# Interface mutations in a minibinder against a bacterial Rieske protein

The target is a bacterial Rieske domain-containing protein.

Target sequence: MFKKVLFFISLVLFFACAENNLPANCLRQFPVSLSTDLNNPQLINVQTPGGFANLTGGAKGIFLFNINGSEFVAFDKLCPQNDCNSPMTFEKGTVLKCSCDESEYSVHFGGAPQTDDFECPARQYKVTKSGSSIRISNF

Starting binder sequence: SLHMIKRNFRIVKILFKKGKFKETIKMQVKDLRLIYRQMPGNKKIVKGVNILLKDLKITKKLLKKGLLKKVRKEIRKTIRNQDILVKMVAANA

This is the structural model for those sequences.
Amino acid sequence: MFKKVLFFISLVLFFACAENNLPANCLRQFPVSLSTDLNNPQLINVQTPGGFANLTGGAKGIFLFNINGSEFVAFDKLCPQNDCNSPMTFEKGTVLKCSCDESEYSVHFGGAPQTDDFECPARQYKVTKSGSSIRISNF
Amino acid sequence: SLHMIKRNFRIVKILFKKGKFKETIKMQVKDLRLIYRQMPGNKKIVKGVNILLKDLKITKKLLKKGLLKKVRKEIRKTIRNQDILVKMVAANA
Repeated sequence: MFKKVLFFISLVLFFACAENNLPANCLRQFPVSLSTDLNNPQLINVQTPGGFANLTGGAKGIFLFNINGSEFVAFDKLCPQNDCNSPMTFEKGTVLKCSCDESEYSVHFGGAPQTDDFECPARQYKVTKSGSSIRISNF
Repeated sequence: SLHMIKRNFRIVKILFKKGKFKETIKMQVKDLRLIYRQMPGNKKIVKGVNILLKDLKITKKLLKKGLLKKVRKEIRKTIRNQDILVKMVAANA
């Protein structure tokens, strides 16, 4: 009797372990793979820390951002939780902002929502650099 | 070490769930300083540490003013961001 109760208590505690589900309202992303080059004049402003460029591709365009002079991050400009016709805009040197719902997403923290009641991150792409060549993909 | 960084951040989440906001902020700052000592040469991680420390200074001011709804929202935001930073540390350890 006592051992069965302890087993059930242990089983209940085991089911209380974290579940890492995306919220139901996160917009889907389709596969993206594109290449560009830092020597392209379009990318001149992305070569300095805090610099950025807007690229075609993805659902609503791709935001390429220079974190620290040598490391880059890339995000889709589609609002993560609402299907907004307007691409997100870069604000305050730190966030992508959705004009449809005023939500903000940190370019320094993997697209994490900075606005309460939003749970979907901005969609981040992998950025790989080989010499001056930049590849942006989600696969 | 990474073990201590992860342990301290679990304590942060526990304190927040208990509504102990002053203690939560204190533990967040302690864990952020440990992250900085572990990775002082990683400019991306150091940038994240500095952003979070600035945000927590503002949150302390809100707590002193008794604005508890705003404090809860700010801590939730900083915990979300600090979770990402801890994952960056783990990926670069």

All structures and binding outcomes described here are predicted, not measured.

## Asn81Ser + Met88Tyr

For Asn81Ser + Met88Tyr, predicted binding gets far worse. In the starting design, both positions lie on binder helix 4 against target Phe109, and Asn81 also hydrogen-bonds to target Gln114. The variant has no reliable docking geometry. Serine may be too short, or tyrosine too bulky, but this pair cannot distinguish the two effects.

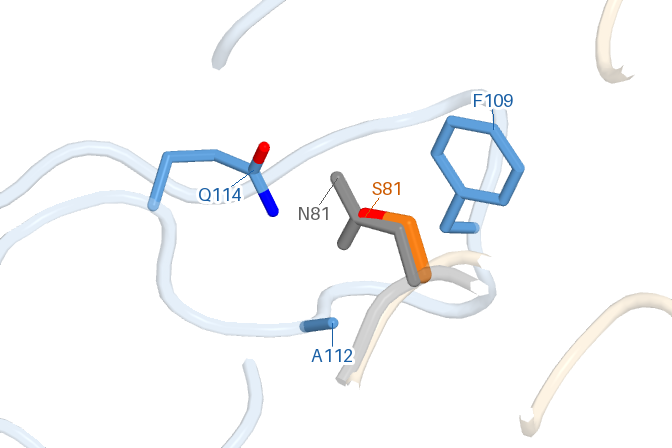
Asn81Ser overlaid on the earlier pose, with the old side chain gray, the new one orange, and target Phe109, Ala112 and Gln114 blue. Only one of the repeated predictions is pictured each time, with dashes for its possible hydrogen bonds; a bond that most other predictions lack is treated as absent in the text.

## Leu52Val

Leu52Val registers as a loss for predicted binding. Leu52, on binder helix 3, rests against target Phe109, whereas the variant cannot be placed with confidence. Valine remains hydrophobic but is shorter and may not reach the ring.

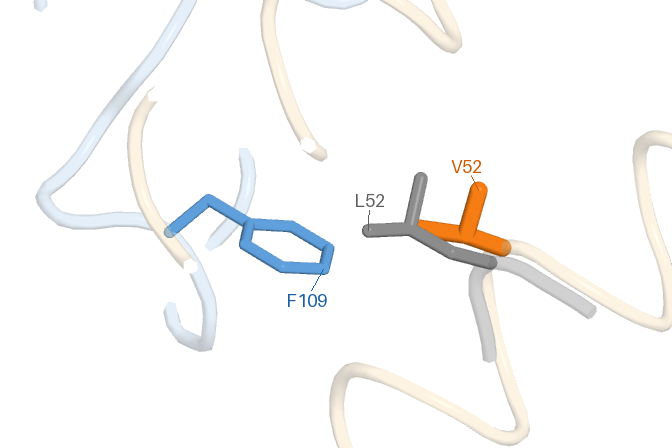
Leu52Val beside target Phe109.

## Ile51Leu + Arg76Tyr

With Ile51Leu + Arg76Tyr, the binder is expected to bind far less avidly. Ile51 on helix 3 contacts target His108 and Phe109, and Arg76 on helix 4 forms a salt bridge with target Asp116. No dependable complex emerges after mutation. Tyrosine cannot supply the positive charge and leucine alters the branching, so either could contribute.

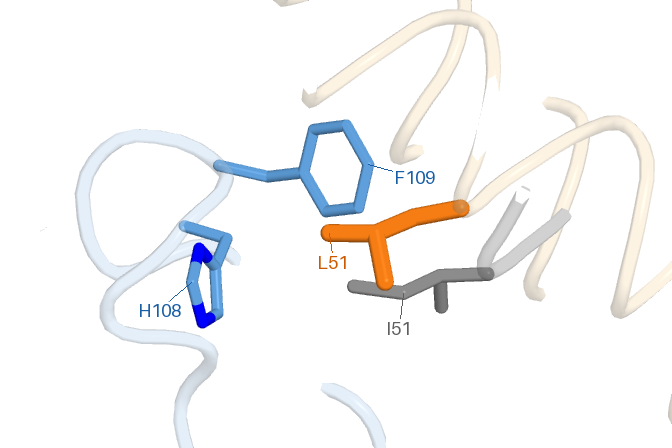
Ile51Leu with target His108 and Phe109.

## Lys44Arg + Gly48Lys

Lys44Arg + Gly48Lys versus the current lead gives the lead a large advantage in predicted binding. On binder helix 3, Lys44 lies against target Ile67 and Gly48 grazes target Phe109. The variant's placement is uncertain. Arginine conserves the charge, whereas replacing glycine with lysine adds bulk and charge near an aromatic ring, although neither mutation is isolated here.

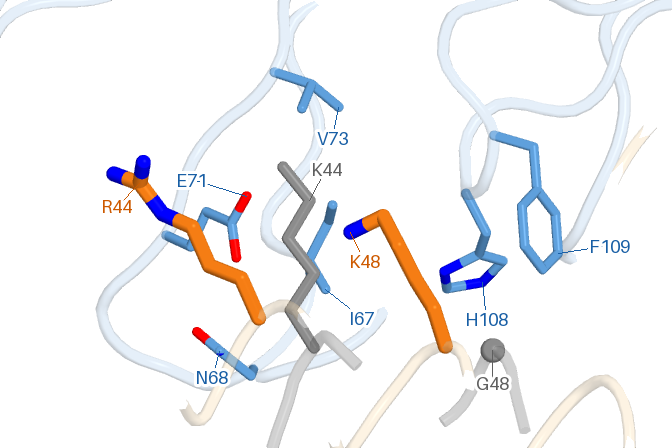
Lys44Arg + Gly48Lys near target Ile67, Glu71, His108 and Phe109.

## Arg80Trp

Following Arg80Trp, modelled binding is sharply reduced. Arg80 on binder helix 4 contacts target Pro113 and hydrogen-bonds to its backbone. The variant finds no convincing binding mode, perhaps because a rigid indole cannot reproduce the flexible reach and multiple hydrogen-bond donors of arginine.

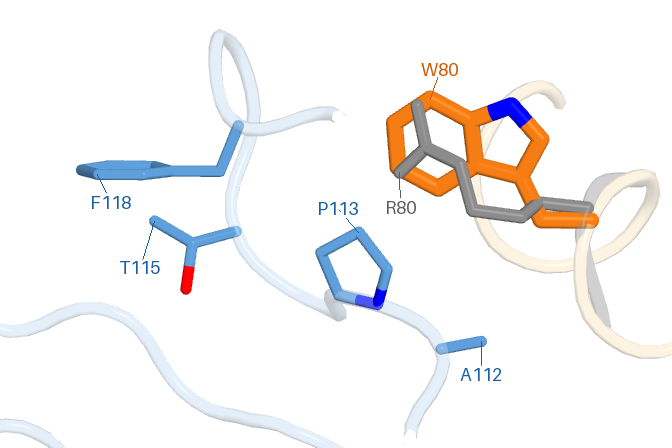
Arg80Trp superimposed on the earlier pose, with target Ala112, Pro113, Thr115 and Phe118.

## Lys77Arg

For Lys77Arg, predicted binding gets better. Lys77 on binder helix 4 simply rests against target Gln114, while arginine keeps that contact and adds a hydrogen bond. Its longer side chain and guanidinium group plausibly suit the glutamine amide better. This variant becomes the current lead.

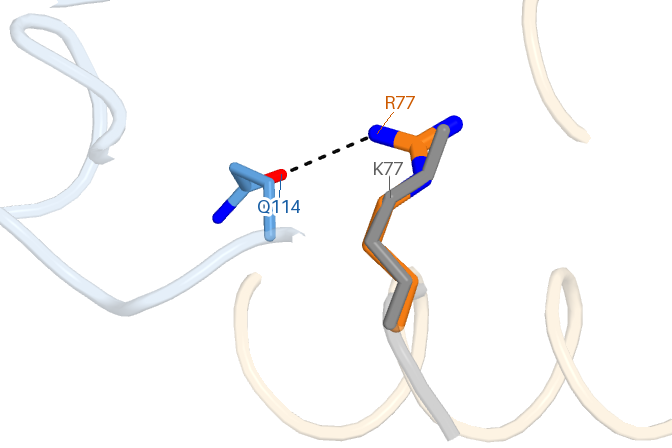
Lys77Arg beside target Gln114.

## Asn81His

Asn81His amounts to a large loss for computed binding. The binder's asparagine both touches target Phe109 and hydrogen-bonds to target Gln114, but histidine yields no trustworthy pose. Although imidazole can form hydrogen bonds, its size or geometry may not fit between these neighbours.

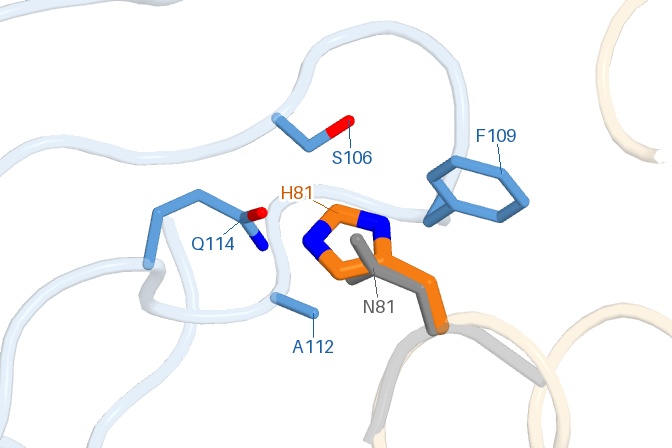
Asn81His overlaid on the earlier pose, with target Ser106, Phe109, Ala112 and Gln114.

## Lys43Asn

With Lys43Asn, the binder is expected to bind about as before. On helix 3, lysine only brushes target Asn68, and asparagine makes similarly marginal contact with target Asn68 and Glu71. The position appears peripheral, and the mutation is not retained.

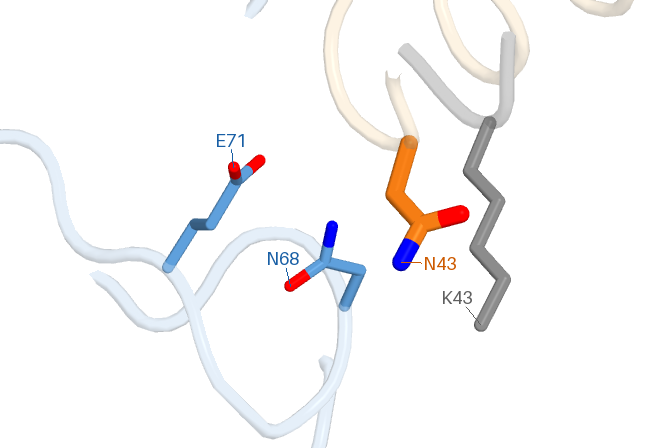
Lys43Asn near target Asn68 and Glu71.

## Asn81Ser

Between Asn81Ser and the current lead, predicted binding strongly favors the lead. Even with binder Met88 intact, the variant docks unreliably, so this mutation could account for the earlier loss with Met88Tyr. Serine is probably too short to engage target Phe109 and Gln114 as asparagine does.

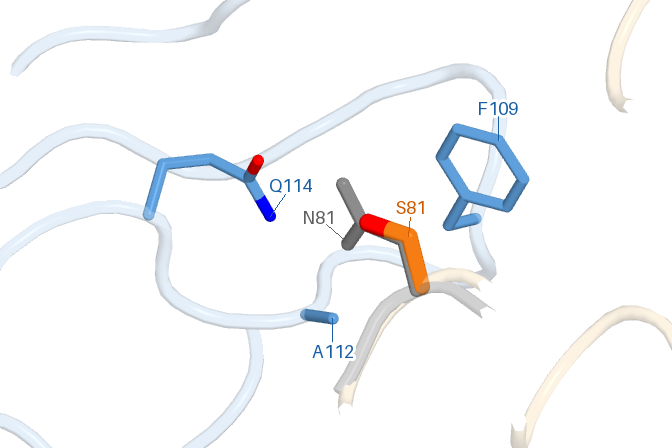
Asn81Ser placed on the earlier pose, with target Phe109, Ala112 and Gln114.

## Asn81Thr

Following Asn81Thr, computed binding is greatly reduced. No well-defined arrangement replaces the asparagine's contacts with target Phe109 and Gln114. Threonine, serine and histidine are all polar, which suggests that this site needs the particular length and shape of the asparagine side chain.

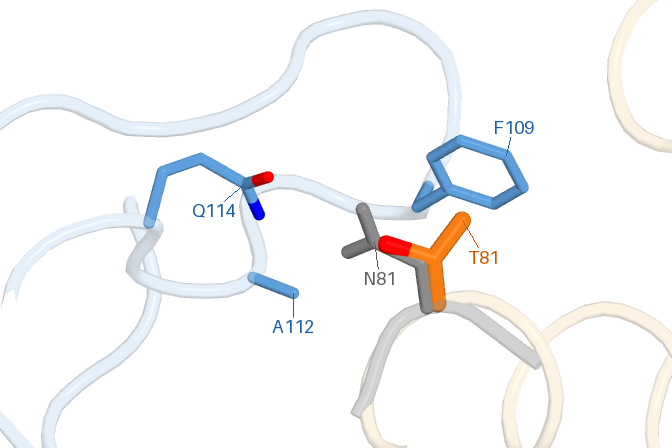
Asn81Thr superimposed on the earlier pose, with target Phe109, Ala112 and Gln114.

## Lys47Met + Lys73Arg

For Lys47Met + Lys73Arg, predicted binding improves. On binder helix 3, Lys47 contacts target His108, whereas Met47 lies against target Asn68. On helix 4, Arg73 touches target Asp116 more lightly than Lys73 does. An uncharged methionine may pack more comfortably, but the contacts do not clearly explain the gain or assign it to either mutation. Both are carried forward.

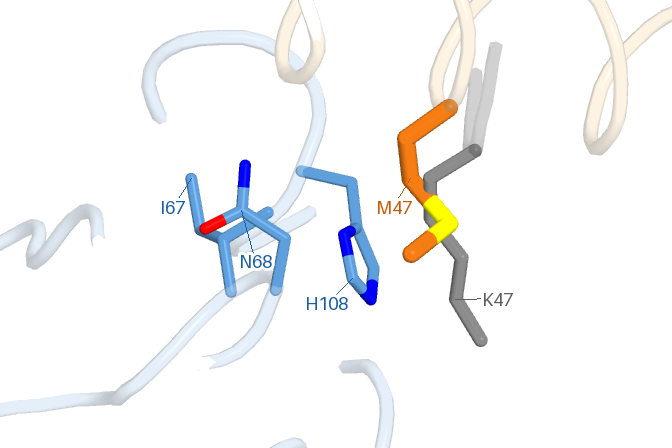
Lys47Met with target Ile67, Asn68 and His108.

## Arg80His

Arg80His represents a large loss for modelled binding. In the current lead, Arg80 hydrogen-bonds to the backbone of target Thr115 and Phe118. The variant lacks a credible bound orientation. Histidine is shorter and mostly neutral and, like tryptophan, probably cannot serve these backbone carbonyls.

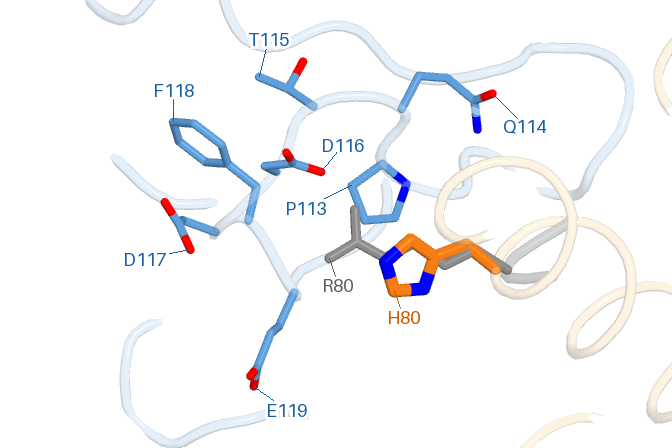
Arg80His beside the target segment from Pro113 to Glu119.

## Leu52Glu

With Leu52Glu, the binder is predicted to bind less avidly. Glutamate still contacts target Phe109, and binder Leu85 now does too. Binder Arg80 gains contact with target Pro113 but loses its hydrogen bond to the target Thr115 backbone. That loss, or the cost of placing a carboxylate against a nonpolar ring, may outweigh the added packing.

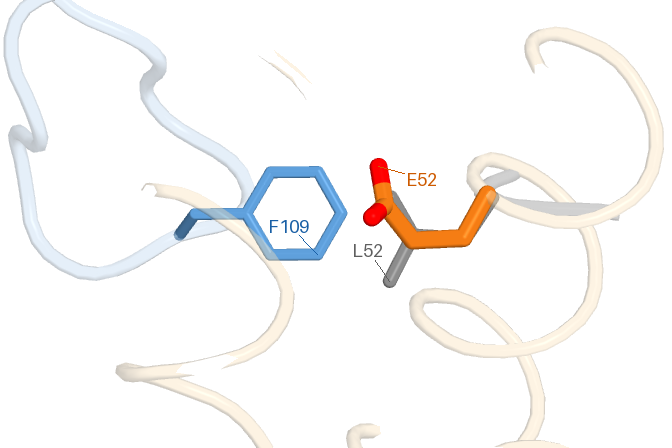
Leu52Glu beside target Phe109.

## Lys43Leu

Lys43Leu versus the current lead is roughly a tie in predicted binding. Leucine, like lysine, scarcely reaches target Asn68. Charged, polar and hydrophobic residues thus fare alike at this binder position, consistent with a site at the interface edge. Lys43 stays.

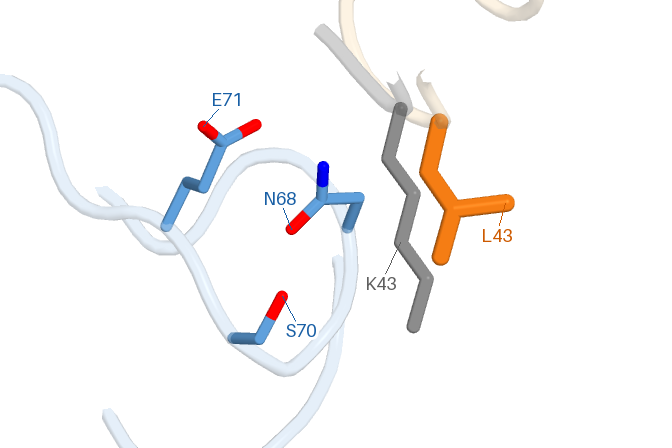
Lys43Leu near target Asn68, Ser70 and Glu71.

## Ile84Val

Following Ile84Val, computed binding is enhanced. Both side chains sit on binder helix 4 against target Phe109, so the contacts alone do not explain the difference. Removing one carbon may ease the fit while preserving hydrophobic character. Val84 joins the current lead.

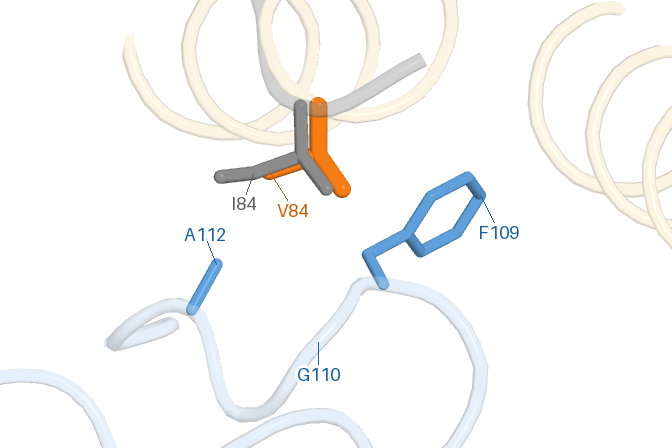
Ile84Val with target Phe109, Gly110 and Ala112.

## Lys44Arg

For Lys44Arg alone, predicted binding gets better. The helix 3 side chain shifts its contact from target Ile67 to target Glu71, where the opposite charge may help, although no salt bridge is modelled. Arg44 is retained. The result points to Gly48Lys as the likely cause of the earlier paired loss, though the current lead has since changed.

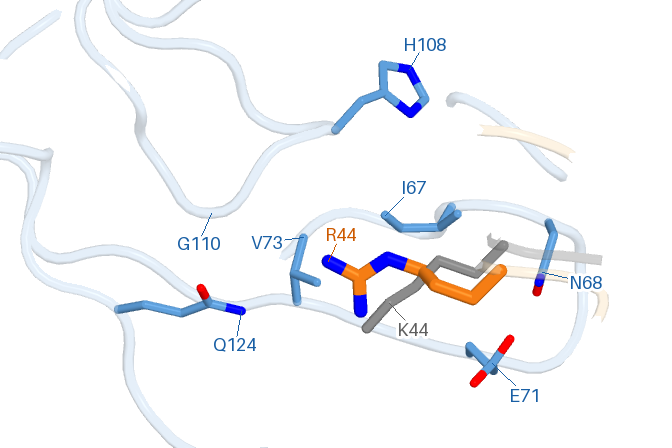
Lys44Arg near target Ile67, Asn68, Glu71 and His108.

## Ile51Val + Arg77Glu

Ile51Val + Arg77Glu comes out as a large loss for predicted binding. In the current lead, Ile51 contacts target His108 and Phe109, and Arg77 hydrogen-bonds to target Gln114. The variant cannot be docked reliably. Valine offers less packing surface, and glutamate replaces a hydrogen-bond donor with a negative charge near an acidic target loop. Their separate effects are unresolved.

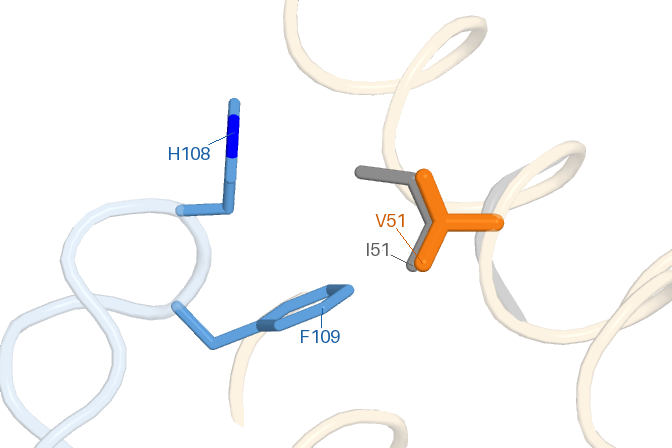
Ile51Val overlaid on the earlier pose, with target His108 and Phe109.

## Gly48Phe + Arg80Gln

With Gly48Phe + Arg80Gln, the binder is expected to bind much less avidly. In the current lead, Gly48 skims target Phe109, while Arg80 contacts target Pro113 and hydrogen-bonds to the target Thr115 backbone. The variant's pose is poorly defined. Phenylalanine may crowd the target ring and glutamine may lack the necessary reach, but neither is tested alone.

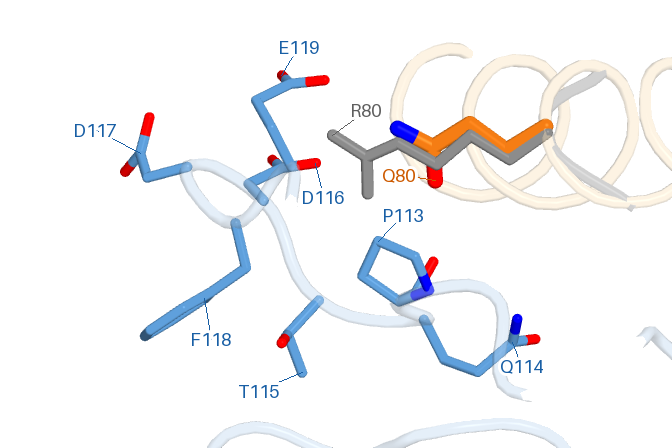
Arg80Gln placed on the earlier pose, beside the target segment from Pro113 to Glu119.

## Lys44Arg + Lys47Met + Lys73Arg + Lys77Arg + Ile84Val

The best design of the series combines these five mutations. Its predicted binding is far better than that of the starting design, and its interface is modelled with confidence. In this complex, binder Met47 lies against target Ile67 and binder Arg73 against target Asp116.

Final binder sequence: SLHMIKRNFRIVKILFKKGKFKETIKMQVKDLRLIYRQMPGNKRIVMGVNILLKDLKITKKLLKKGLLKKVRREIRRTIRNQDVLVKMVAANA

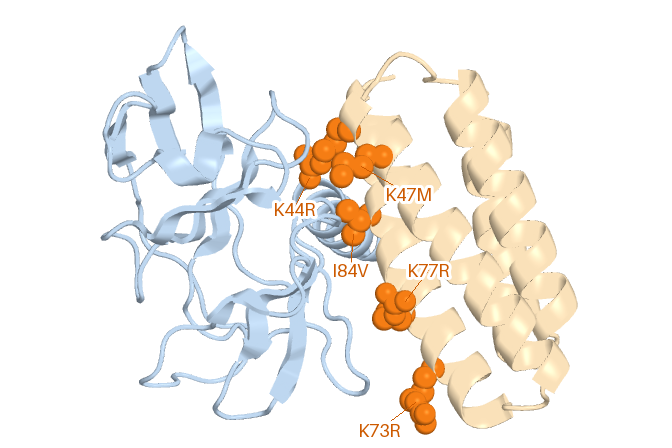
The final complex, with the target pale blue, the binder pale orange and side chains that differ from the start as orange spheres.

## What the predictions favor

The predictions favor a close-fitting nonpolar surface around target Phe109, supplied by binder Ile51, Leu52 and Val84. Binder position 81 prefers asparagine, which meets the same ring while hydrogen-bonding to target Gln114.

Along the adjoining target loop, they favor arginines: binder Arg77 for target Gln114, Arg80 for the target backbone around Thr115, and Arg76 for a salt bridge with target Asp116. Binder Arg44 is also preferred, beside target Glu71. Binder Met47 and Arg73 are supported only as a pair, and position 43 tolerates varied chemistry.

The mutations to avoid in the binder are serine, threonine or histidine at 81, aromatic rings at 80, and a shorter or acidic residue at 52. Enlarging Gly48, altering Ile51, removing the charge at 76 and reversing it at 77 also appear unfavorable, although that evidence comes only from paired mutations.